Our target was a CHAD domain-containing protein.

Target sequence: MENLTAEEKQQSVEAFKSIIRKSEKALSHMKTDAPQTRLLEKRMKAARIGAETLLARWEGRELDVCKTDLIEAKKELASLLLTLPSFLKRSKEGSGQRTYIMRRIEAIKVAVFYLDDLIEKIE

Starting nanobody, numbered sequentially along the chain: QVQLQESGGGSVQAGGSLTLSCAASGYNGPPDWDGWFRQAPGKENEGVAAIITLVSYKTYADSVKGRFTISRDNAKDTVYLRMNSLKPEDTAIYYCASIVSRHPPGLIDDYWGQGTQVTVSS

Predicted starting complex, target first:
């Protein structure tokens, strides 16, 4: 987790931004009160908190997120680590899709690590 | 070369218990993440439980919370899945997996076992 290069740090933040952009696009085609919409909104909120946590850690930005939201974001992000590896297993070696999934998994692992540390310190 | 081997599968009656083991070899230091996945006939591979090794953070699929426990013995490079209160719906081939971060490019390698069958009869 330590000793990440500036490029690796940028890739991790960009991975969360990509999750947010794809979720926003999907939401623009969905009904506002559907259960699937609520699930995707939770994912987007977790991704925003993930990115903010990385930026607070790496760039010294203020993190204005309550403990309850940090805990929920960690849970939501960790749940993606139950799904993304299956897509990685099915991905074609050397493909752009595989690299894209790898970057998401790495960013999420780093974010969950920092969220865990941050939540522990708030109490 | 990293190799993963599952063991401990078998047949049990509903309500029974099994413990799966995943022995690993060939690591250059511990993995960042270990997990268990399962695939029932005609269904997609689904994540069951995972541990982020450095912080020992454990996460579970909703369908197994309270019944399954993941753990890791770092000295033996072995991951366990203790399965209690088994249901027929838990019948599947169970796979262990590990993710190792590459340094320095920030990419990962994934490693998968060949699977072990778990069958839960009514």
């Amino acid at each position: 987790m330590e000793n990440l290069t500036a490029e690796e740090k940028q890739q991790s933040v960009e991975a969360f931004k990509s999750i947010i952009r794809k979720s926003e696009k999907a939401l623009s085609h969905m009904k506002t009160d559907a259960p699937q919409t609520r699930l995707l909104e939770k994912r987007m909120k977790a991704a925003r908190i993930g990115a903010e946590t990385l930026l607070a850690r790496w760039e010294g930005r203020e993190l204005d997120v309550c403990k309850t939201d940090l805990i929920e974001a960690k849970k939501e992000l960790a749940s993606l680590l139950l799904t993304l590896p299956s897509f990685l297993k099915r991905s074609k070696e050397g493909s752009g899709q595989r690299t894209y999934i790898m970057r998401r998994i790495e960013a999420i692992k780093v974010a969950v690590f920092y969220l865990d540390d941050l939540i522990e310190k708030i109490e | 070369q990293v190799q993963l081997q599952e063991s401990g599968g078998g047949s049990v009656q509903a309500g029974g218990s099994l413990t799966l083991s995943c022995a690993a070899s060939g690591y250059n230091g511990p993995p960042d993440w270990d997990g268990w996945f399962r695939q029932a006939p005609g269904k997609e591979n689904e994540g069951v439980a995972a541990i982020i090794t450095l912080v020992s953070y454990k996460t579970y699929a909703d369908s197994v919370k309270g019944r399954f426990t993941i753990s890791r013995d770092n000295a033996k490079d072995t991951v366990y899945l203790r399965m209690n209160s088994l249901k027929p719906e838990d019948t599947a081939i169970y796979y262990c997996a590990s993710i190792v971060s590459r340094h320095p490019p920030g990419l990962i390698d994934d490693y998968w076992g060949q699977g072990t069958q778990v069958t839960v009869s009514s």

Every structure and outcome here was computed, with no binding measurement behind it.

## D32E and I108L

We began with two conservative swaps, D32E in CDR1 and I108L in CDR3. The binder's D32 formed a salt bridge with target K109, while its I108 rested against target L88, M102 and I105.

This variant was predicted to bind far worse than the starting design. It could not be placed reliably on the target, leaving no contacts to tell us which swap mattered.

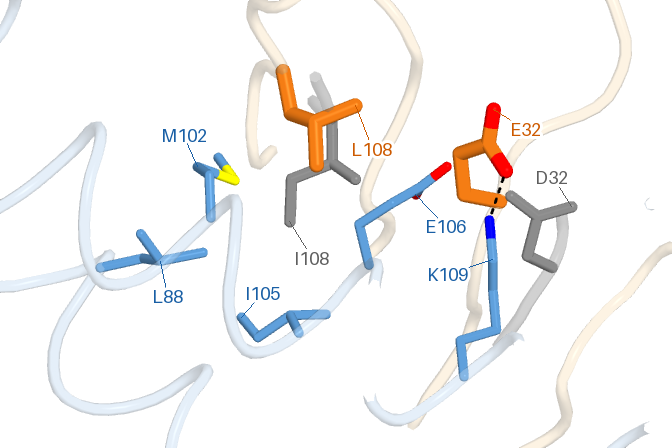
D32E and I108L near target L88, M102, I105 and K109, with old side chains gray, new ones orange and target residues blue. Each close-up shows one of several predicted models, with close polar atoms joined by dashes; the description keeps to bonds found in a majority of the models.

## L54F and G106A

Next came L54F in CDR2 and G106A in CDR3. Binder L54 leaned on target F113, and G106 grazed target E8 and E106.

Next to the current lead, still the starting design, predicted binding was worse. The nanobody docked differently, with F54 against target I19, L84 and R104, and A106 making no lasting contact. Perhaps the loop needed glycine's flexibility, but either swap could have altered the pose.

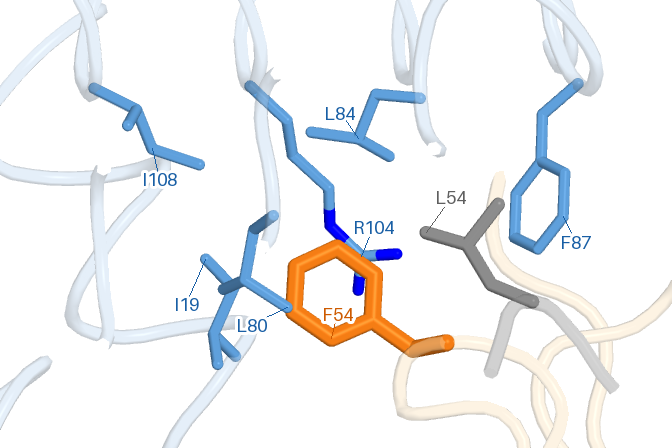
L54F near target I19, L84 and R104, with the old binder laid onto the new pose.

## S101T and D110F

S101T and D110F both fell in CDR3. Binder S101 hydrogen-bonded to target E106 and K109, while D110 touched target L88 and formed a salt bridge with target R98.

With these swaps, the modelled interaction was disfavoured. T101 kept both hydrogen bonds. F110 met target P85, L88 and K89, but the salt bridge disappeared, as did a backbone bond between binder G47 and target L82. The added hydrophobic contact probably could not repay those losses.

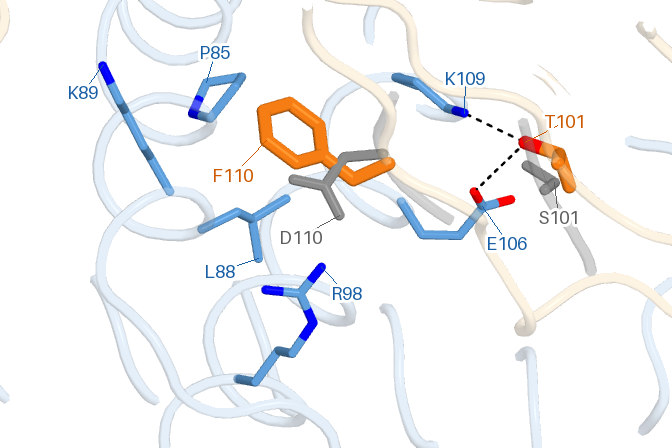
S101T and D110F near target P85, L88, K89, R98, E106 and K109.

## L107Y and I108Y

L107Y and I108Y put neighbouring tyrosines into CDR3. Both old residues touched target M102, and I108 also reached target L88 and I105.

The change seemed to help predicted binding, and this variant became the current lead. Y107 stayed on target M102. Y108 lay against target M102, I105 and E106, hydrogen-bonded to E106 and K109, and used its backbone to bond with R98. Binder R102 also gained a salt bridge with target E93. Tyrosine plausibly suited this helical patch by offering a ring to its hydrophobic residues and a hydroxyl to its charged ones, though neither swap was tested alone.

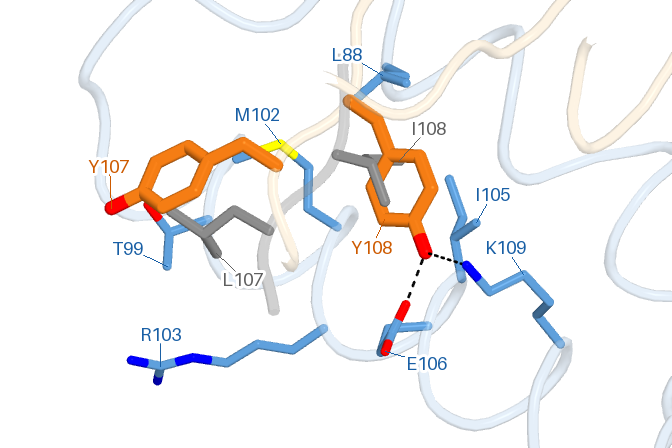
L107Y and I108Y near target L88, M102, I105, E106 and K109.

## Y57L and I99Q

Then came Y57L in CDR2 and I99Q in CDR3. Binder Y57 lay against target K74 and A78, and I99 against target P85.

The variant was expected to bind far worse, and no dependable complex emerged. Losing a broad ring or putting a polar amide beside proline could each have been costly, but that remained a guess.

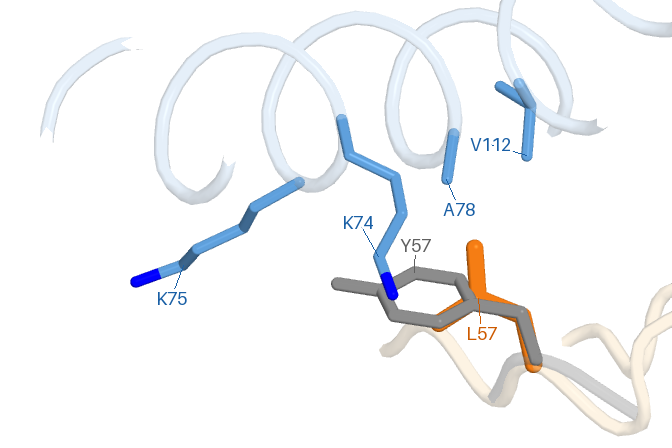
Y57L near target K74, K75, A78 and V112.

## R102N and Y108R

R102N and Y108R moved a positive charge along CDR3. Binder R102 had paired with target E93, while Y108 covered target M102, I105 and E106.

Compared with the current lead, computed binding was far worse. N102 had no steady partner. R108 took over the salt bridge with target E93, but left the tyrosine's patch and approached the positive target R98. Lost packing and charge repulsion were both likely contributors.

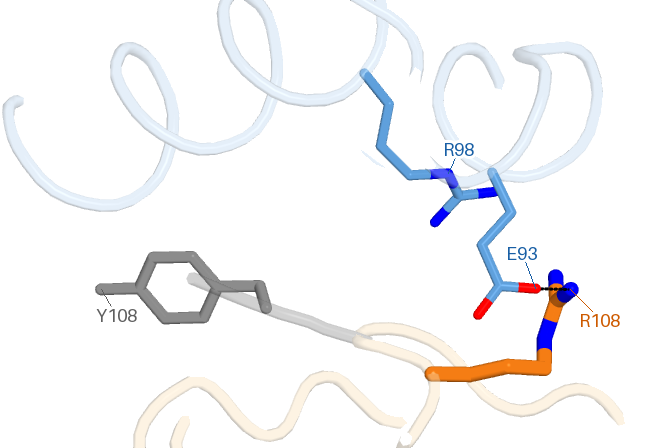
Y108R near target E93 and R98, with the old binder laid onto the new pose.

## I52W and P105N

This variant combined I52W in CDR2 with P105N in CDR3. Binder I52 sat on target A78 and L81, while P105 only brushed target E8.

Here the predicted interaction was strongly disfavoured. W52 kept those contacts and added target K109 and V112, and N105 still brushed E8. However, two hydrogen bonds vanished, from binder W33 to the target L81 backbone and from the binder Y108 backbone to target R98. The bulky ring, or the loss of proline's rigidity, may have unsettled the surrounding fit.

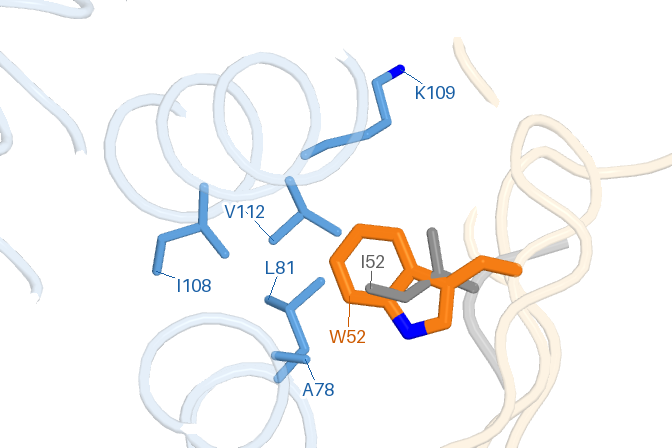
I52W near target A78, L81, K109 and V112.

## A50L and Y108W

A50L and Y108W enlarged two side chains. Binder A50, in CDR2, just reached target L82, while Y108 combined packing around target M102 with hydrogen bonds to E106 and K109.

The change seemed to hurt predicted binding badly. With no trustworthy pose, contacts could not explain why. Crowding was one possibility, and losing the tyrosine hydroxyl was another.

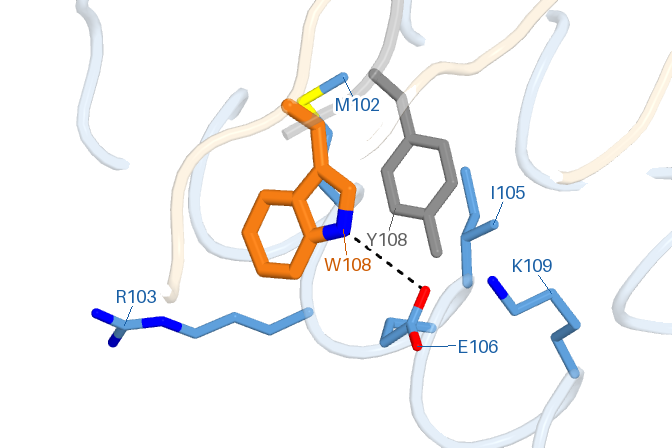
Y108W near target M102, I105, E106 and K109.

## L54F and H103R

L54F returned, now with H103R in CDR3. Binder L54 rested on target F113, and H103 had no regular contact with the target.

This variant was predicted to bind better and became the current lead. F54 touched both target F113 and K109, while binder R103 still had no steady partner. Elsewhere, binder E44 regained a salt bridge with target R90. A ring spanning phenylalanine and lysine offered a plausible explanation, although an indirect effect of H103R remained possible. Evidently, the earlier result with G106A had not ruled out phenylalanine here.

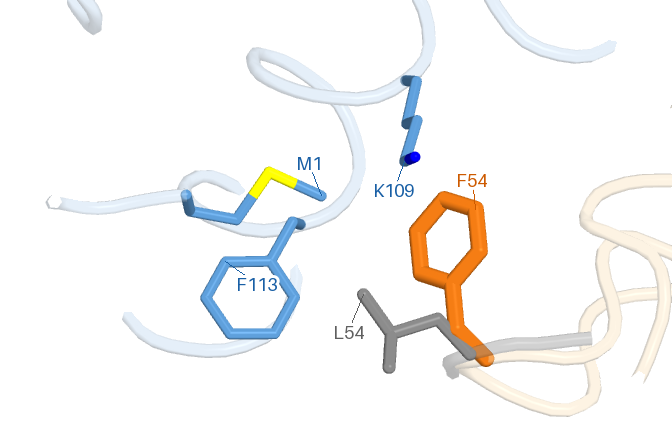
L54F near target M1, K109 and F113.

## F54S and Y108I

F54S and Y108I replaced two aromatic residues. Binder F54 contacted target K109 and F113, while Y108 spanned target M102, I105, E106 and K109.

Beside the current lead, this variant bound far worse in the prediction. S54 scarcely reached target F113. I108 kept target M102 and I105 but lost the hydrogen bonds to E106 and R98. Both smaller residues covered less of the target, which probably explained the drop.

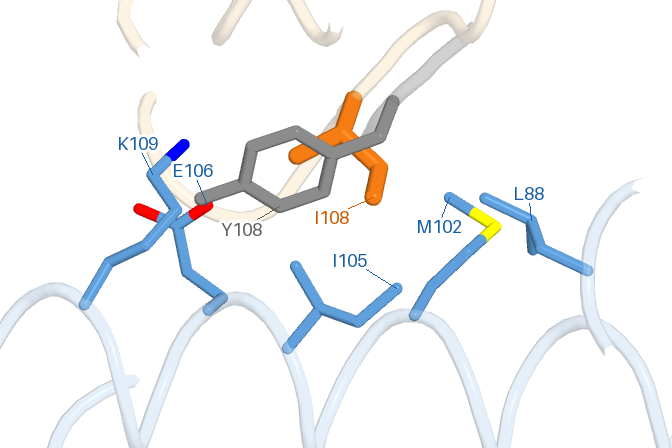
Y108I near target L88, M102, I105, E106 and K109.

## W33Y and A50F

Next were W33Y in CDR1 and A50F in CDR2. Binder W33 nestled against target L81, I105 and K109, and A50 lightly touched target L81 and L82.

Under these swaps, the computed interaction was heavily disfavoured, and no reliable placement was found. Both variants that enlarged binder A50 had ended this way, hinting at limited room, although each also changed a well-connected aromatic residue.

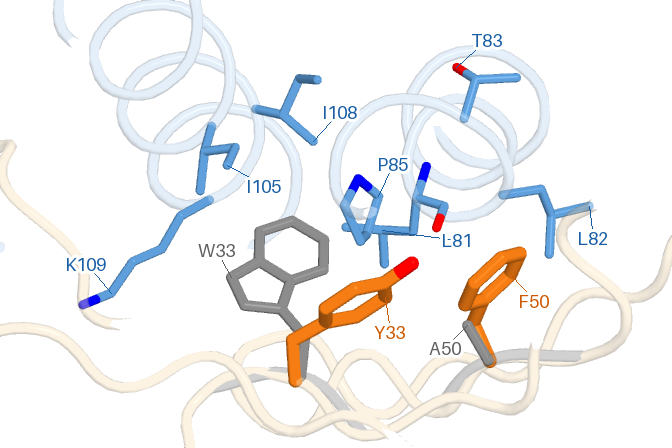
W33Y and A50F near target L81, L82, I105 and K109, with the variant laid onto the earlier design's pose.

## D32W and D110Y

D32W and D110Y exchanged two acids for aromatics. Binder D32 had formed a salt bridge with target K109, and D110 another with target R98.

The change appeared to hurt modelled binding greatly. W32 lay against target L81, I105 and K109, and Y110 touched target L88, but both salt bridges were gone. Binder W33 and F37 also lost their packing against target L81 and L82, respectively. The new rings apparently did not make up the difference.

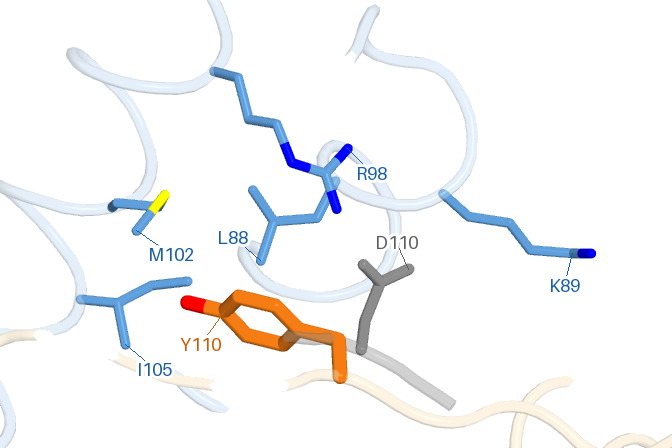
D110Y near target L88, K89 and R98.

## D32W and F54Y

D32W was then paired with F54Y. In the current lead, binder D32 held its salt bridge to target K109, and F54 touched target K109 and F113.

This variant was predicted to bind better and became the current lead. W32 again covered target L81, I105 and K109. Y54 contacted target M1, K109 and F113 and hydrogen-bonded to the K109 backbone. Broader packing and the new hydroxyl together probably outweighed the lost salt bridge. Since W32 made the same contacts in the previous variant, suspicion for that decline fell on D110Y.

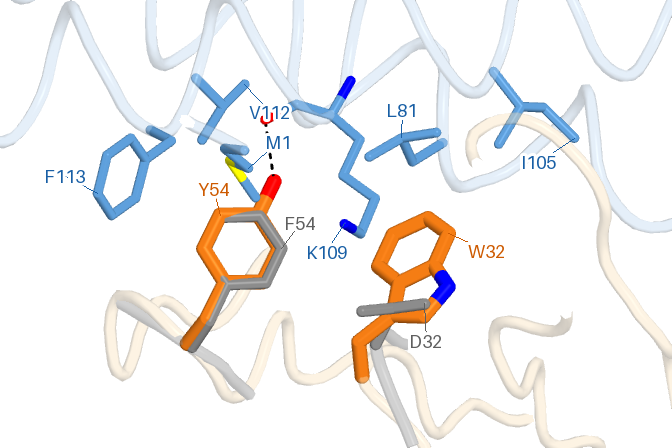
D32W and F54Y near target M1, L81, I105, K109 and F113.

## I52P and Y54R

I52P and Y54R both altered CDR2. Binder I52 touched target A78 and L81, while Y54 met target M1, K109 and F113.

Against the current lead, expected binding was far worse. The pose shifted, with P52 on target K109 and R54 only skimming target M1 and E2. Proline may have reshaped the loop, and arginine reproduced neither the ring's packing nor its hydrogen bond.

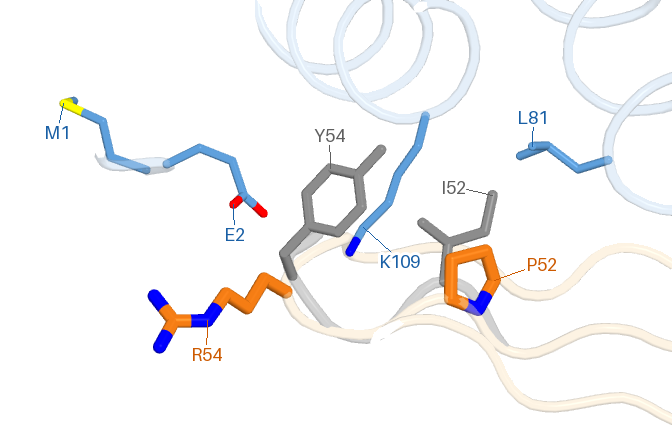
I52P and Y54R near target M1, E2, L81 and K109, with the old binder laid onto the new pose.

## Y57H and D109Y

Y57H in CDR2 came with D109Y in CDR3. Binder Y57 rested on target K74 and A78, and D109 made only glancing contact with target R98.

With these swaps, the predicted interaction was essentially unaffected, so the current lead stayed. H57 kept both contacts, Y109 found no stable partner, and binder T59 lost touch with target A78. A smaller ring seemed sufficient at position 57.

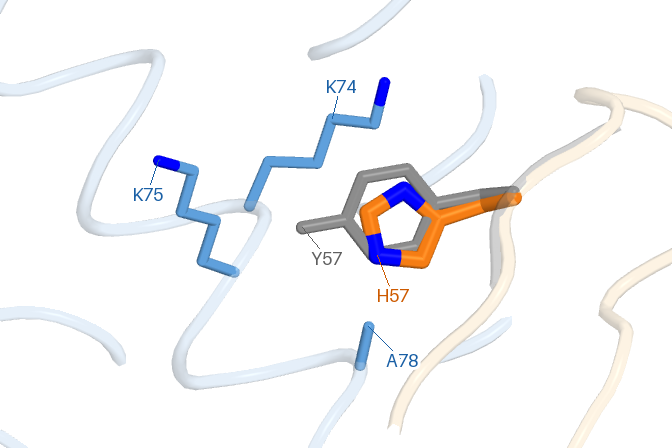
Y57H near target K74, K75 and A78.

## The resulting design

The best design was the D32W and F54Y variant, predicted to bind far better than the start. Relative to the starting nanobody, it carried D32W, L54Y, H103R, L107Y and I108Y.

Final sequence: QVQLQESGGGSVQAGGSLTLSCAASGYNGPPWWDGWFRQAPGKENEGVAAIITYVSYKTYADSVKGRFTISRDNAKDTVYLRMNSLKPEDTAIYYCASIVSRRPPGYYDDYWGQGTQVTVSS

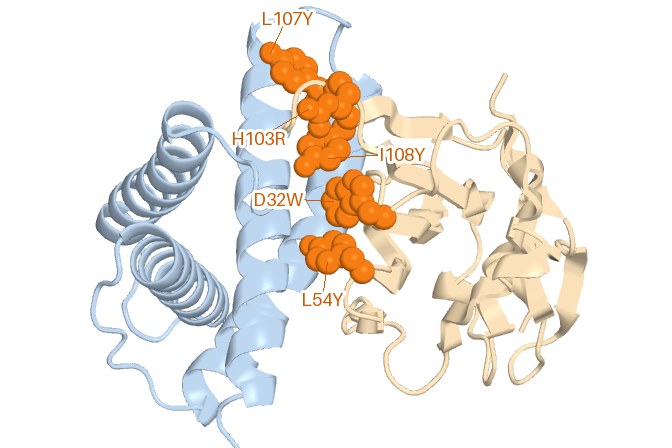
The whole final complex, with the target pale blue, the binder pale orange and side chains that differ from the start as orange spheres.

So what did this target want? With the caution that swaps always came in pairs, the predictions favoured aromatic residues along its helices, especially ones that could also hydrogen-bond. Binder W32 covered target L81, I105 and K109, Y54 met target K109 and F113, and Y107 and Y108 shared target M102, with Y108 bonding to E106.

They also favoured keeping binder D110 and R102 opposite target R98 and E93, and a ring at binder position 57. Binder W33, I52 and I99, with framework F37 and W112, supplied hydrophobic contact along target A78 to P85.

The predictions went against variants with extra bulk at binder position 50, tryptophan or proline at 52, serine or arginine at 54, an aromatic at 110, or any tested replacement for Y108. Added bulk was favoured where it extended the packing while preserving the bonds to target R98.